# Interface determinants of a minibinder against a SiaC family protein

The target is a SiaC family regulatory phosphoprotein domain-containing protein from Bacteroidota.

Target sequence, possibly a single domain of the protein: MKTQIPAQAKTPLVEKDLELNIIKIVGVLIPENPMLFFEELYSFTEEFLQKTKKLNLHVDLEYFNTSSARYLYDYLKKVIPISDLQLTWFYDSDDEDILESGKEFEELCKIKFEFVEK

Starting minibinder sequence: SDEELSELLEEVKEELQEAHEANMEYIAENNPTADEVIGMYLNIVFRIIDVKRSLRRIGDRRLLRRVSRFLRRVPRELREKIEEAEAAEAAQ

This is the structural model for those sequences.
Amino acid sequence: MKTQIPAQAKTPLVEKDLELNIIKIVGVLIPENPMLFFEELYSFTEEFLQKTKKLNLHVDLEYFNTSSARYLYDYLKKVIPISDLQLTWFYDSDDEDILESGKEFEELCKIKFEFVEK
Amino acid sequence: SDEELSELLEEVKEELQEAHEANMEYIAENNPTADEVIGMYLNIVFRIIDVKRSLRRIGDRRLLRRVSRFLRRVPRELREKIEEAEAAEAAQ
Repeated sequence: MKTQIPAQAKTPLVEKDLELNIIKIVGVLIPENPMLFFEELYSFTEEFLQKTKKLNLHVDLEYFNTSSARYLYDYLKKVIPISDLQLTWFYDSDDEDILESGKEFEELCKIKFEFVEK
Repeated sequence: SDEELSELLEEVKEELQEAHEANMEYIAENNPTADEVIGMYLNIVFRIIDVKRSLRRIGDRRLLRRVSRFLRRVPRELREKIEEAEAAEAAQ
């Protein structure tokens, strides 16, 4: 079982901690082909959910491009009904745009996010 | 220059307004699913966020204020269409 998806130049690090029920997504998300990353992320998440339904998802993105936004929404939409999801959206105090992005996803996903200033 | 930046800003506003009008016309003519309207929403909202990020990096808060009302209206109108489509689908 994979413990992480390693970060690349245009895709974030993904790692898990089954004892804390955490998946973390950390870095930048600007791939030319978001489909490949999100297929891997979903597979990684499904494997996690075979062990525990409780998922604390930490989204810690410095930046993401417009094409990835649709895939991120679709990913969340698939995970919400198959898990007990708690989503924490991290943002830097200087980066109002990441906070605003998280608020837009919260509205569309219709679940409550926790927002944490770094 | 201030004049060049103002002209670029008007071009961006016009681009977004044209995209928004095309989206609203498509919705009226085709009654798309909530999922299709969400795609339109995400596309235009994240374009708006990119514009705001660029304006903040330039440091021109006056330009940001000039466009803020416009940039809030477009996402709001599309959210209303999403809610309408979702309600119609739930009633089935």

Nothing here has been assayed, and all structures and effects on binding are a model's predictions.

## Helix 1 and the charged end of helix 2

The first variant carries L8->E, at a position in binder helix 1 that has no stable contact with the target. It ranks better than the starting design and becomes the baseline, the design on which further replacements are made. E8 does not engage the target either, and the backbone hydrogen bond between binder D35 and target R70 is lost, so the contacts do not explain the gain.

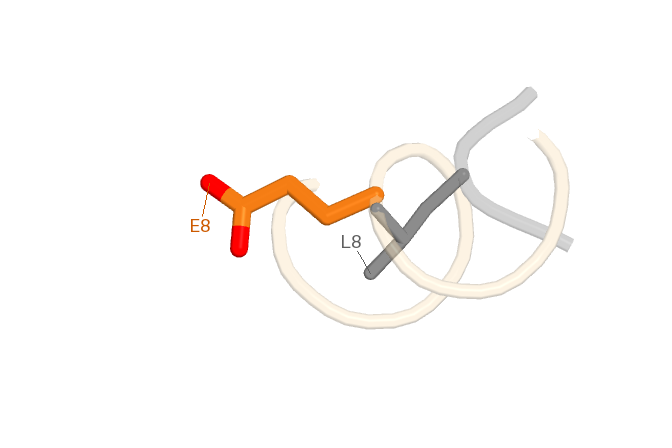
L8->E, with the old binder overlaid on the new pose, the old side chain in gray and the new in orange; target residues, blue in close-ups, are too distant to appear. Here and below, any dashes link polar atoms that lie close in one sampled model; the text counts only contacts that most of the models share.

R53->Q + R56->N replaces two arginines in binder helix 2. R53 lies against target Y63 and D97 and forms a salt bridge with D95, while R56 rests on target E96 and pairs with both E96 and D97. Predicted binding is much weaker. Q53 hydrogen-bonds to target D97, N56 only grazes E96, and binder D50 loses its hydrogen bond to target Y63. Shorter, neutral amides probably cannot substitute for positive charge beside this acidic patch.

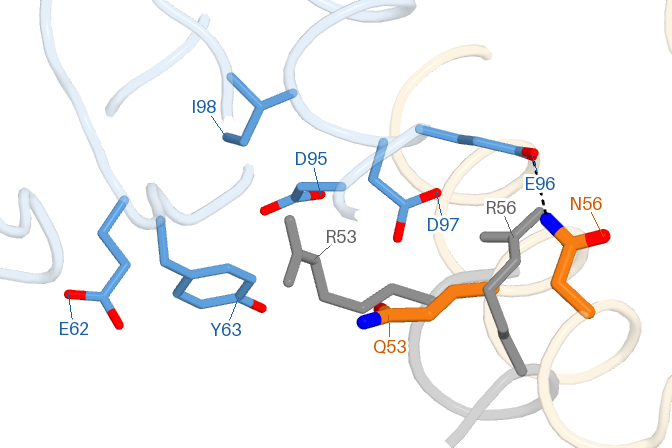
R53->Q + R56->N, with target Y63, D95, E96 and D97.

R47->K alters a binder arginine that rests against target T66. The variant ranks worse than the baseline. K47 has no lasting target contact, and the bond from binder D50 to target Y63 again disappears. Since the charge is conserved, arginine's reach or its flat guanidinium group may be what matters.

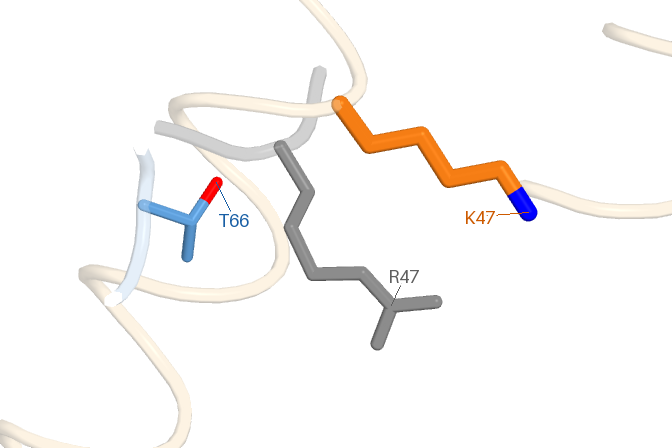
R47->K beside target T66.

## The middle of helix 2 and its flanks

In L42->H + R47->V, the binder gives up a leucine nestled against target R70, Y73 and L108, along with the arginine on T66. The modelled interface deteriorates sharply. H42 meets target A69, R70 and Y73 but not L108, and V47 scarcely reaches T66. A polar ring may suit this largely nonpolar site poorly, although the loss of R47 could also contribute.

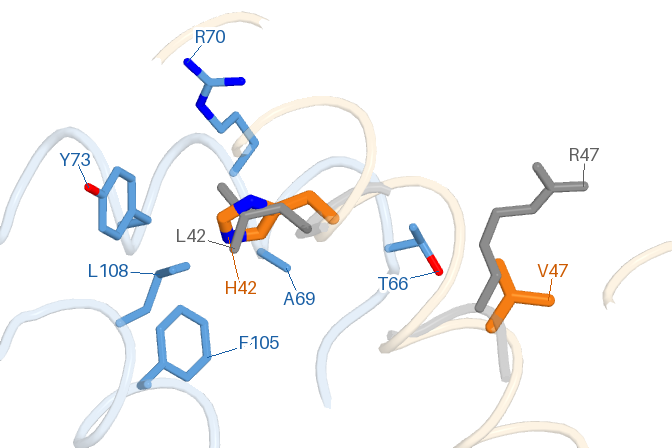
L42->H + R47->V, with target T66, A69, R70, Y73 and L108.

The next variant is Y41->H + F46->T + R56->D. Binder Y41 hydrogen-bonds to target E104 and touches L108, F46 sits among target F64, T66, A69, S101 and F105, and R56 pairs with target E96 and D97. Predicted affinity is far lower. H41 preserves the tyrosine's contacts, but T46 retains only target T66, now with a hydrogen bond, and D56 disengages. New contacts elsewhere, including binder L42 with target F105, apparently cannot offset an underfilled pocket and a carboxylate near the acidic patch.

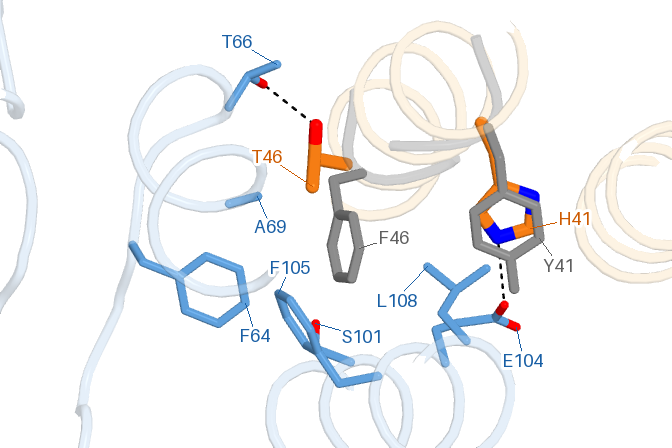
Y41->H + F46->T, with target F64, T66, E104, F105 and L108.

F46->H + D50->G + R53->Q changes the same pocket residue, together with the binder's hydrogen-bond partner for target Y63 and its salt-bridge partner for D95. This variant ranks far worse. H46 keeps target F64, T66 and A69, G50 makes no stable contact, and Q53 merely leans on D97. Burying a polar ring, removing polar links and placing flexible glycine in a helix are all plausible costs that cannot be separated here.

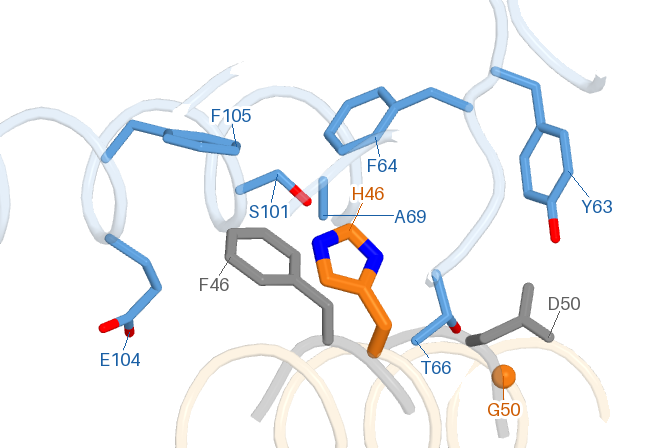
F46->H + D50->G, with target Y63, F64, T66 and A69.

F46->D + R47->K + E86->R involves the pocket phenylalanine, the arginine on target T66 and a glutamate in binder helix 3 that pairs with target K110. Predicted binding weakens greatly, and the model cannot place the binder reliably, so no new contacts can be assigned. On chemical grounds, a charge in the nonpolar pocket and an arginine facing target K110 are both likely to be unfavorable.

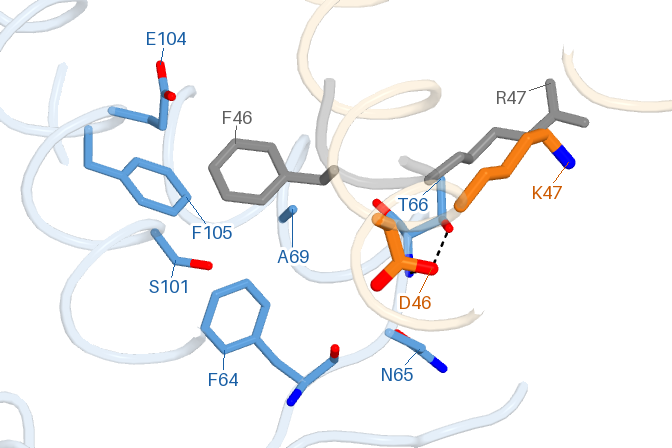
F46->D + R47->K, with target F64, T66, A69 and F105.

On its own, K52->Y replaces the binder lysine that forms a salt bridge with target E100. The result ranks far worse than the baseline. Y52 makes only glancing contact with target D97, which suggests that a bulky neutral ring is a poor substitute for a flexible cation on this acidic surface.

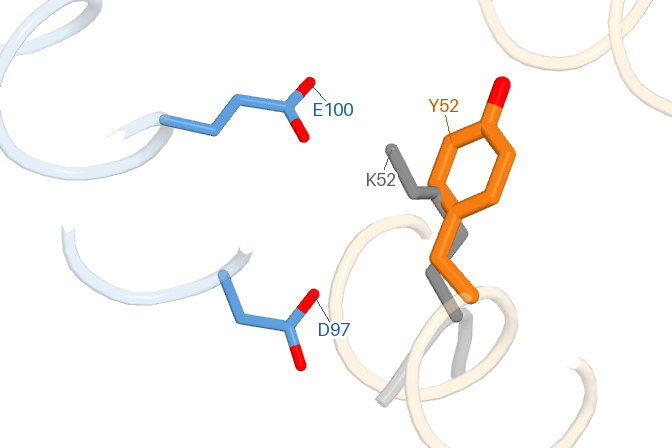
K52->Y, with target D97 and E100.

F46->A + E86->Q removes the binder's ring from the pocket lined by target F64 and F105, and neutralizes the partner of target K110. Predicted affinity is much lower, and no dependable binding arrangement emerges. Alanine presumably leaves the pocket mostly empty, though the missing charge at binder position 86 may share responsibility.

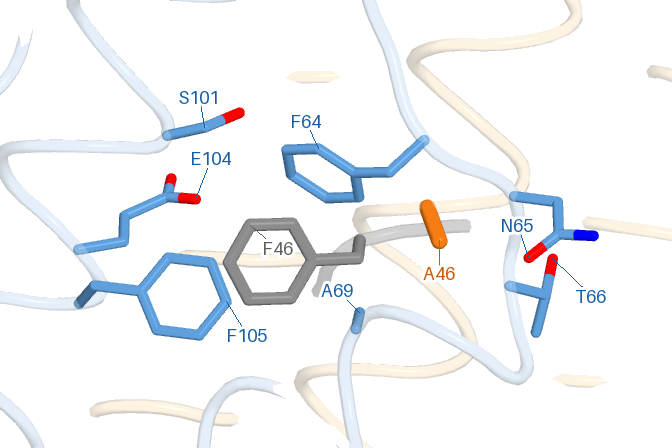
F46->A, with target F64, T66, A69, S101 and F105.

G39->N + R53->Y changes a binder glycine that just brushes target R70 and the arginine that engages target Y63, D95 and D97. The modelled interface deteriorates markedly. N39 gains a hydrogen bond to target R70, while Y53 retains contact only with D97. As in the variants containing Q53, the salt bridge to target D95 is gone, a likely cost, although an effect of N39 cannot be excluded.

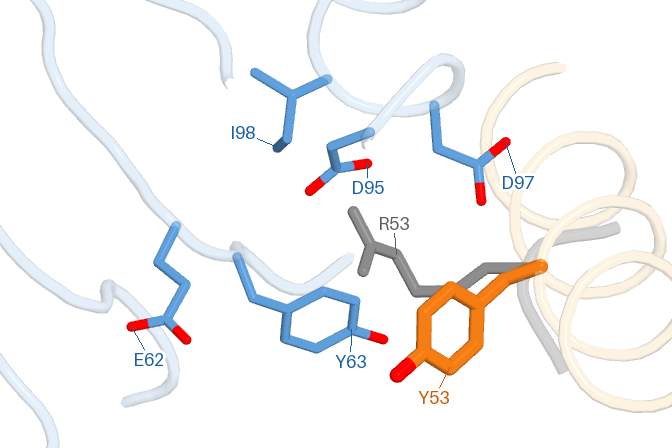
R53->Y, with target Y63, D95 and D97.

## Helix 3 and the adjoining face of helix 2

P75->F replaces a proline in binder helix 3 that lies against target E104. The variant ranks worse. F75 reaches both E100 and E104 of the target, but binder V45 loses its own contact with E104. The large ring may therefore disturb neighboring packing while offering little to an acidic surface.

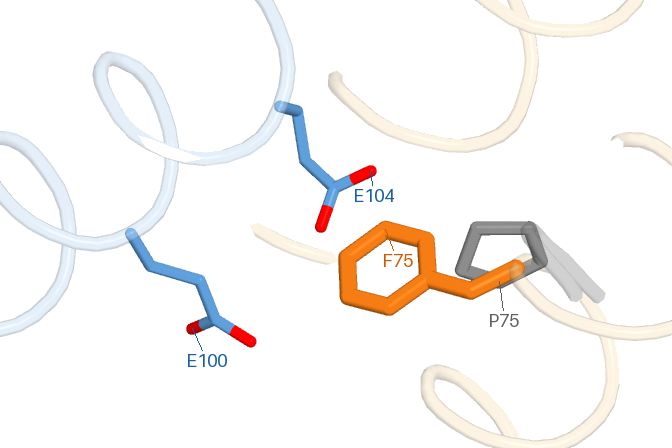
P75->F, with target E100 and E104.

With L42->M + K52->L, the binder exchanges the leucine on target R70, Y73 and L108 and the lysine paired with target E100. Predicted binding is weaker. M42 trades target L108 for A69, L52 hardly reaches D97, and binder D50 no longer bonds to target Y63. The lost salt bridge is a reasonable explanation, perhaps compounded by the shift away from L108 that also accompanies H42.

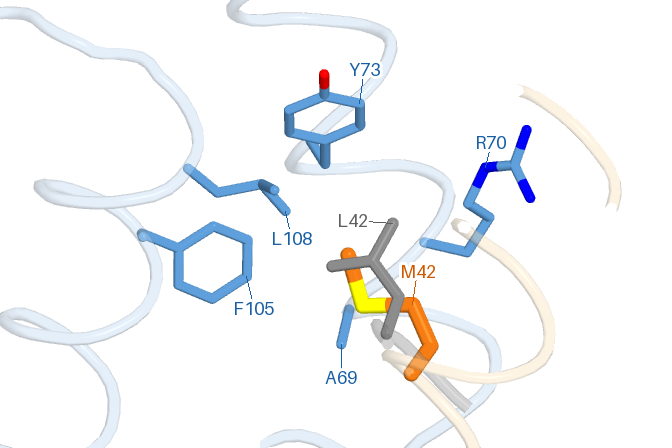
L42->M, with target A69, R70, Y73 and L108.

F46->L + R56->L + R79->Y alters the binder's pocket residue and two arginines: R56, paired with target E96 and D97, and R79, which pairs with target E104 and rests on E107. The variant ranks far worse, and its position on the target is too uncertain for contacts to be read. Leucine keeps position 46 hydrophobic, so the cause may lie in its branched shape, in the removal of positive charges, or in both.

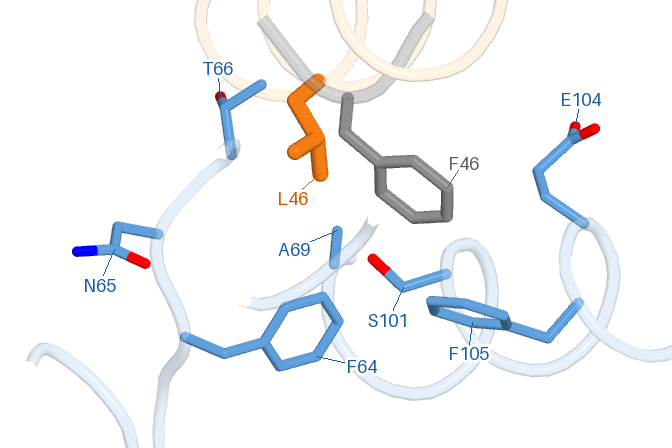
F46->L, with target F64, T66, A69 and F105.

E10->L + K13->Y + Y41->N combines two replacements in binder helix 1, at sites without stable target contact, with one at the tyrosine that engages target E104 and L108. Predicted affinity is higher, and all three replacements enter the baseline. N41 keeps the hydrogen bond to E104 and the contact with L108, L10 and Y13 stay off the target, and binder D35 regains its backbone hydrogen bond with target R70. A compact amide may do the tyrosine's job with less crowding, but indirect effects from helix 1 are also possible.

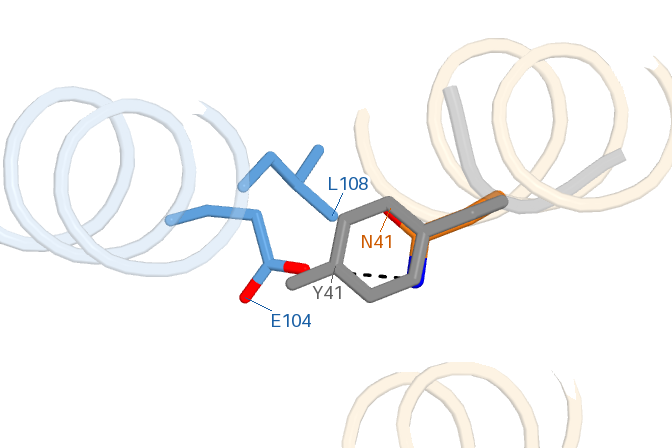
Y41->N, with target E104 and L108.

I82->F enlarges a residue in binder helix 3 that only skims target L108. Relative to the new baseline, the modelled interface deteriorates substantially. F82 makes marginal contact with target Y73, L108 and K110, while binder N41 comes away from target L108 and binder R47 from T66. The ring seems to unsettle existing packing without finding a snug site of its own.

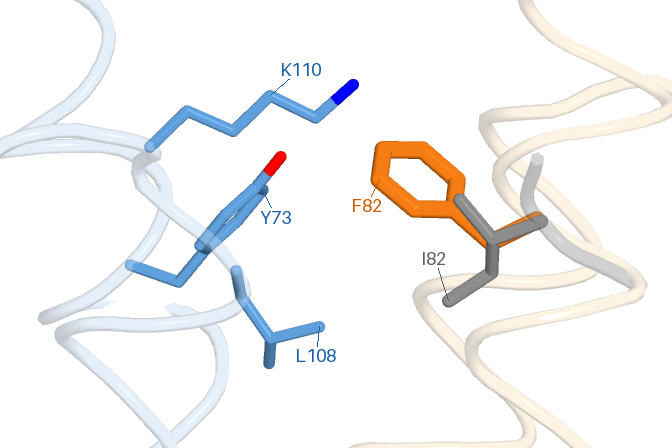
I82->F, with target Y73, L108 and K110.

## The central pocket and its polar surroundings

F46->M + E83->R changes the binder phenylalanine enclosed by target F64, T66, A69, S101 and F105, and a helix 3 glutamate with no persistent target contact. This variant ranks better, and both replacements are carried forward. M46 contacts target F64, T66 and A69, and binder I49 gains contact with S101, although binder R47 and D50 lose their interactions with T66. Flexible, nonpolar methionine may adapt well to the pocket. R83 finds no stable partner but could complement the target's acidic surface at a distance, so neither replacement can be credited alone.

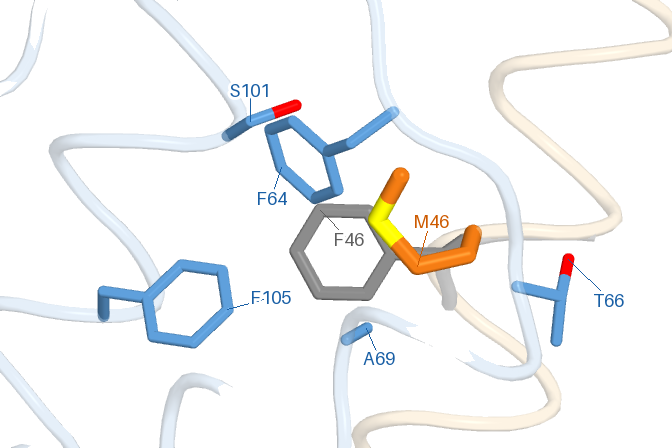
F46->M, with target F64, T66, A69, S101 and F105.

The variant D35->Q + N43->Q + K52->E spans binder helix 2. In the baseline, D35 makes a salt bridge and a backbone hydrogen bond with target R70 while lying near the like-charged D74, N43 grazes target T66, and K52 now pairs with target E96, D97 and E100. Predicted binding is far weaker, and the model settles on no trustworthy complex. Repulsion between E52 and the acidic patch is a probable factor, as is the loss of the charge facing R70.

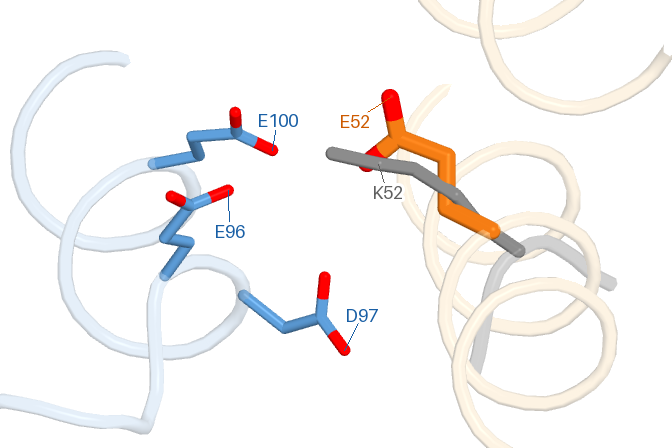
K52->E, with target E96, D97 and E100.

N41->Y + P75->I restores tyrosine where the binder's asparagine engages target E104 and L108, and replaces a proline now only lightly touching E104. Predicted affinity is lower. Y41 keeps the hydrogen bond and the L108 contact, and both new side chains press against E104. Meanwhile, binder M46 shifts from target A69 to S101, and binder I49 loses S101. Extra bulk around E104 may displace helix 2, a reading consistent with P75->F and with the variant that introduces N41.

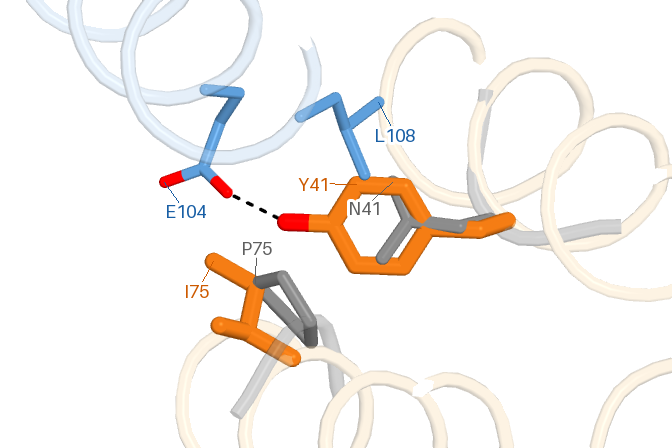
N41->Y + P75->I, with target E104 and L108.

K52->M substitutes an uncharged chain of similar length for the binder lysine that bridges to target E96, D97 and E100. The variant ranks worse, leaving the baseline unchanged. M52 forms no salt bridge and only brushes target D97. Because the shape changes little, this single replacement points to positive charge as the useful property at position 52.

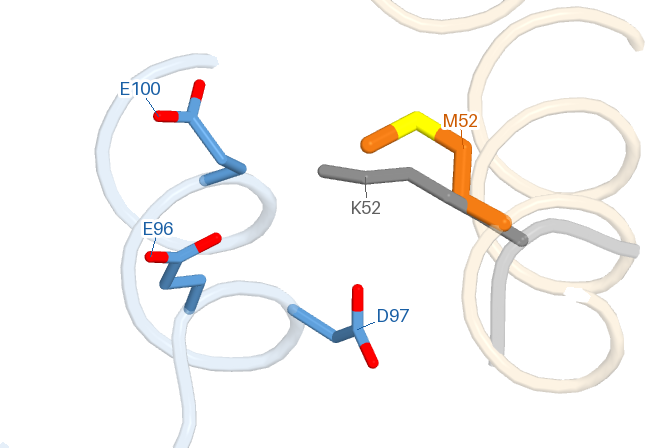
K52->M, with target E96, D97 and E100.

## The interface as a whole

The best design carries L8->E + E10->L + K13->Y + Y41->N + F46->M + E83->R. It ranks far better than the starting design, and its interface is predicted with confidence.

Final sequence: SDEELSEELLEVYEELQEAHEANMEYIAENNPTADEVIGMNLNIVMRIIDVKRSLRRIGDRRLLRRVSRFLRRVPRELREKIREAEAAEAAQ

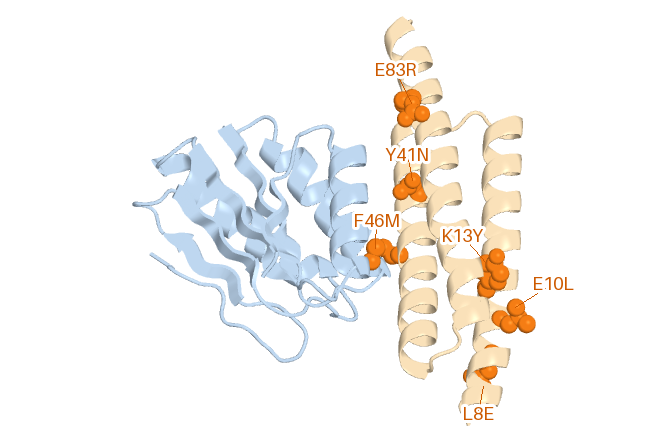
The whole final complex, with the target in pale blue, the binder in pale orange and side chains that differ from the start as orange spheres.

The predictions favor a binder whose helix 2 presents a nonpolar stripe bordered by complementary charges. Binder I38 and L42 cover target Y73 and L108, V45 lies against target E104, and I49 against target D97 and S101. Position 46 faces target F64, T66 and A69 and appears to need a sizeable hydrophobic side chain, either methionine or phenylalanine. Variants with small, polar or charged residues there, or with leucine, rank far worse, although each also carries other replacements.

The target's acidic patch of D95, E96, D97 and E100 is best matched by long, positive side chains at binder positions 52, 53 and 56, with the most direct evidence for K52. The favored design also keeps R47 and pairs binder D35 with target R70, D50 with target Y63, N41 and R79 with target E104, and E86 with target K110. The predictions argue against neutralizing or reversing the charges in these salt bridges, making the central stripe polar, or adding bulk at binder positions 75 and 82, where larger side chains touch more of the target at the expense of existing packing.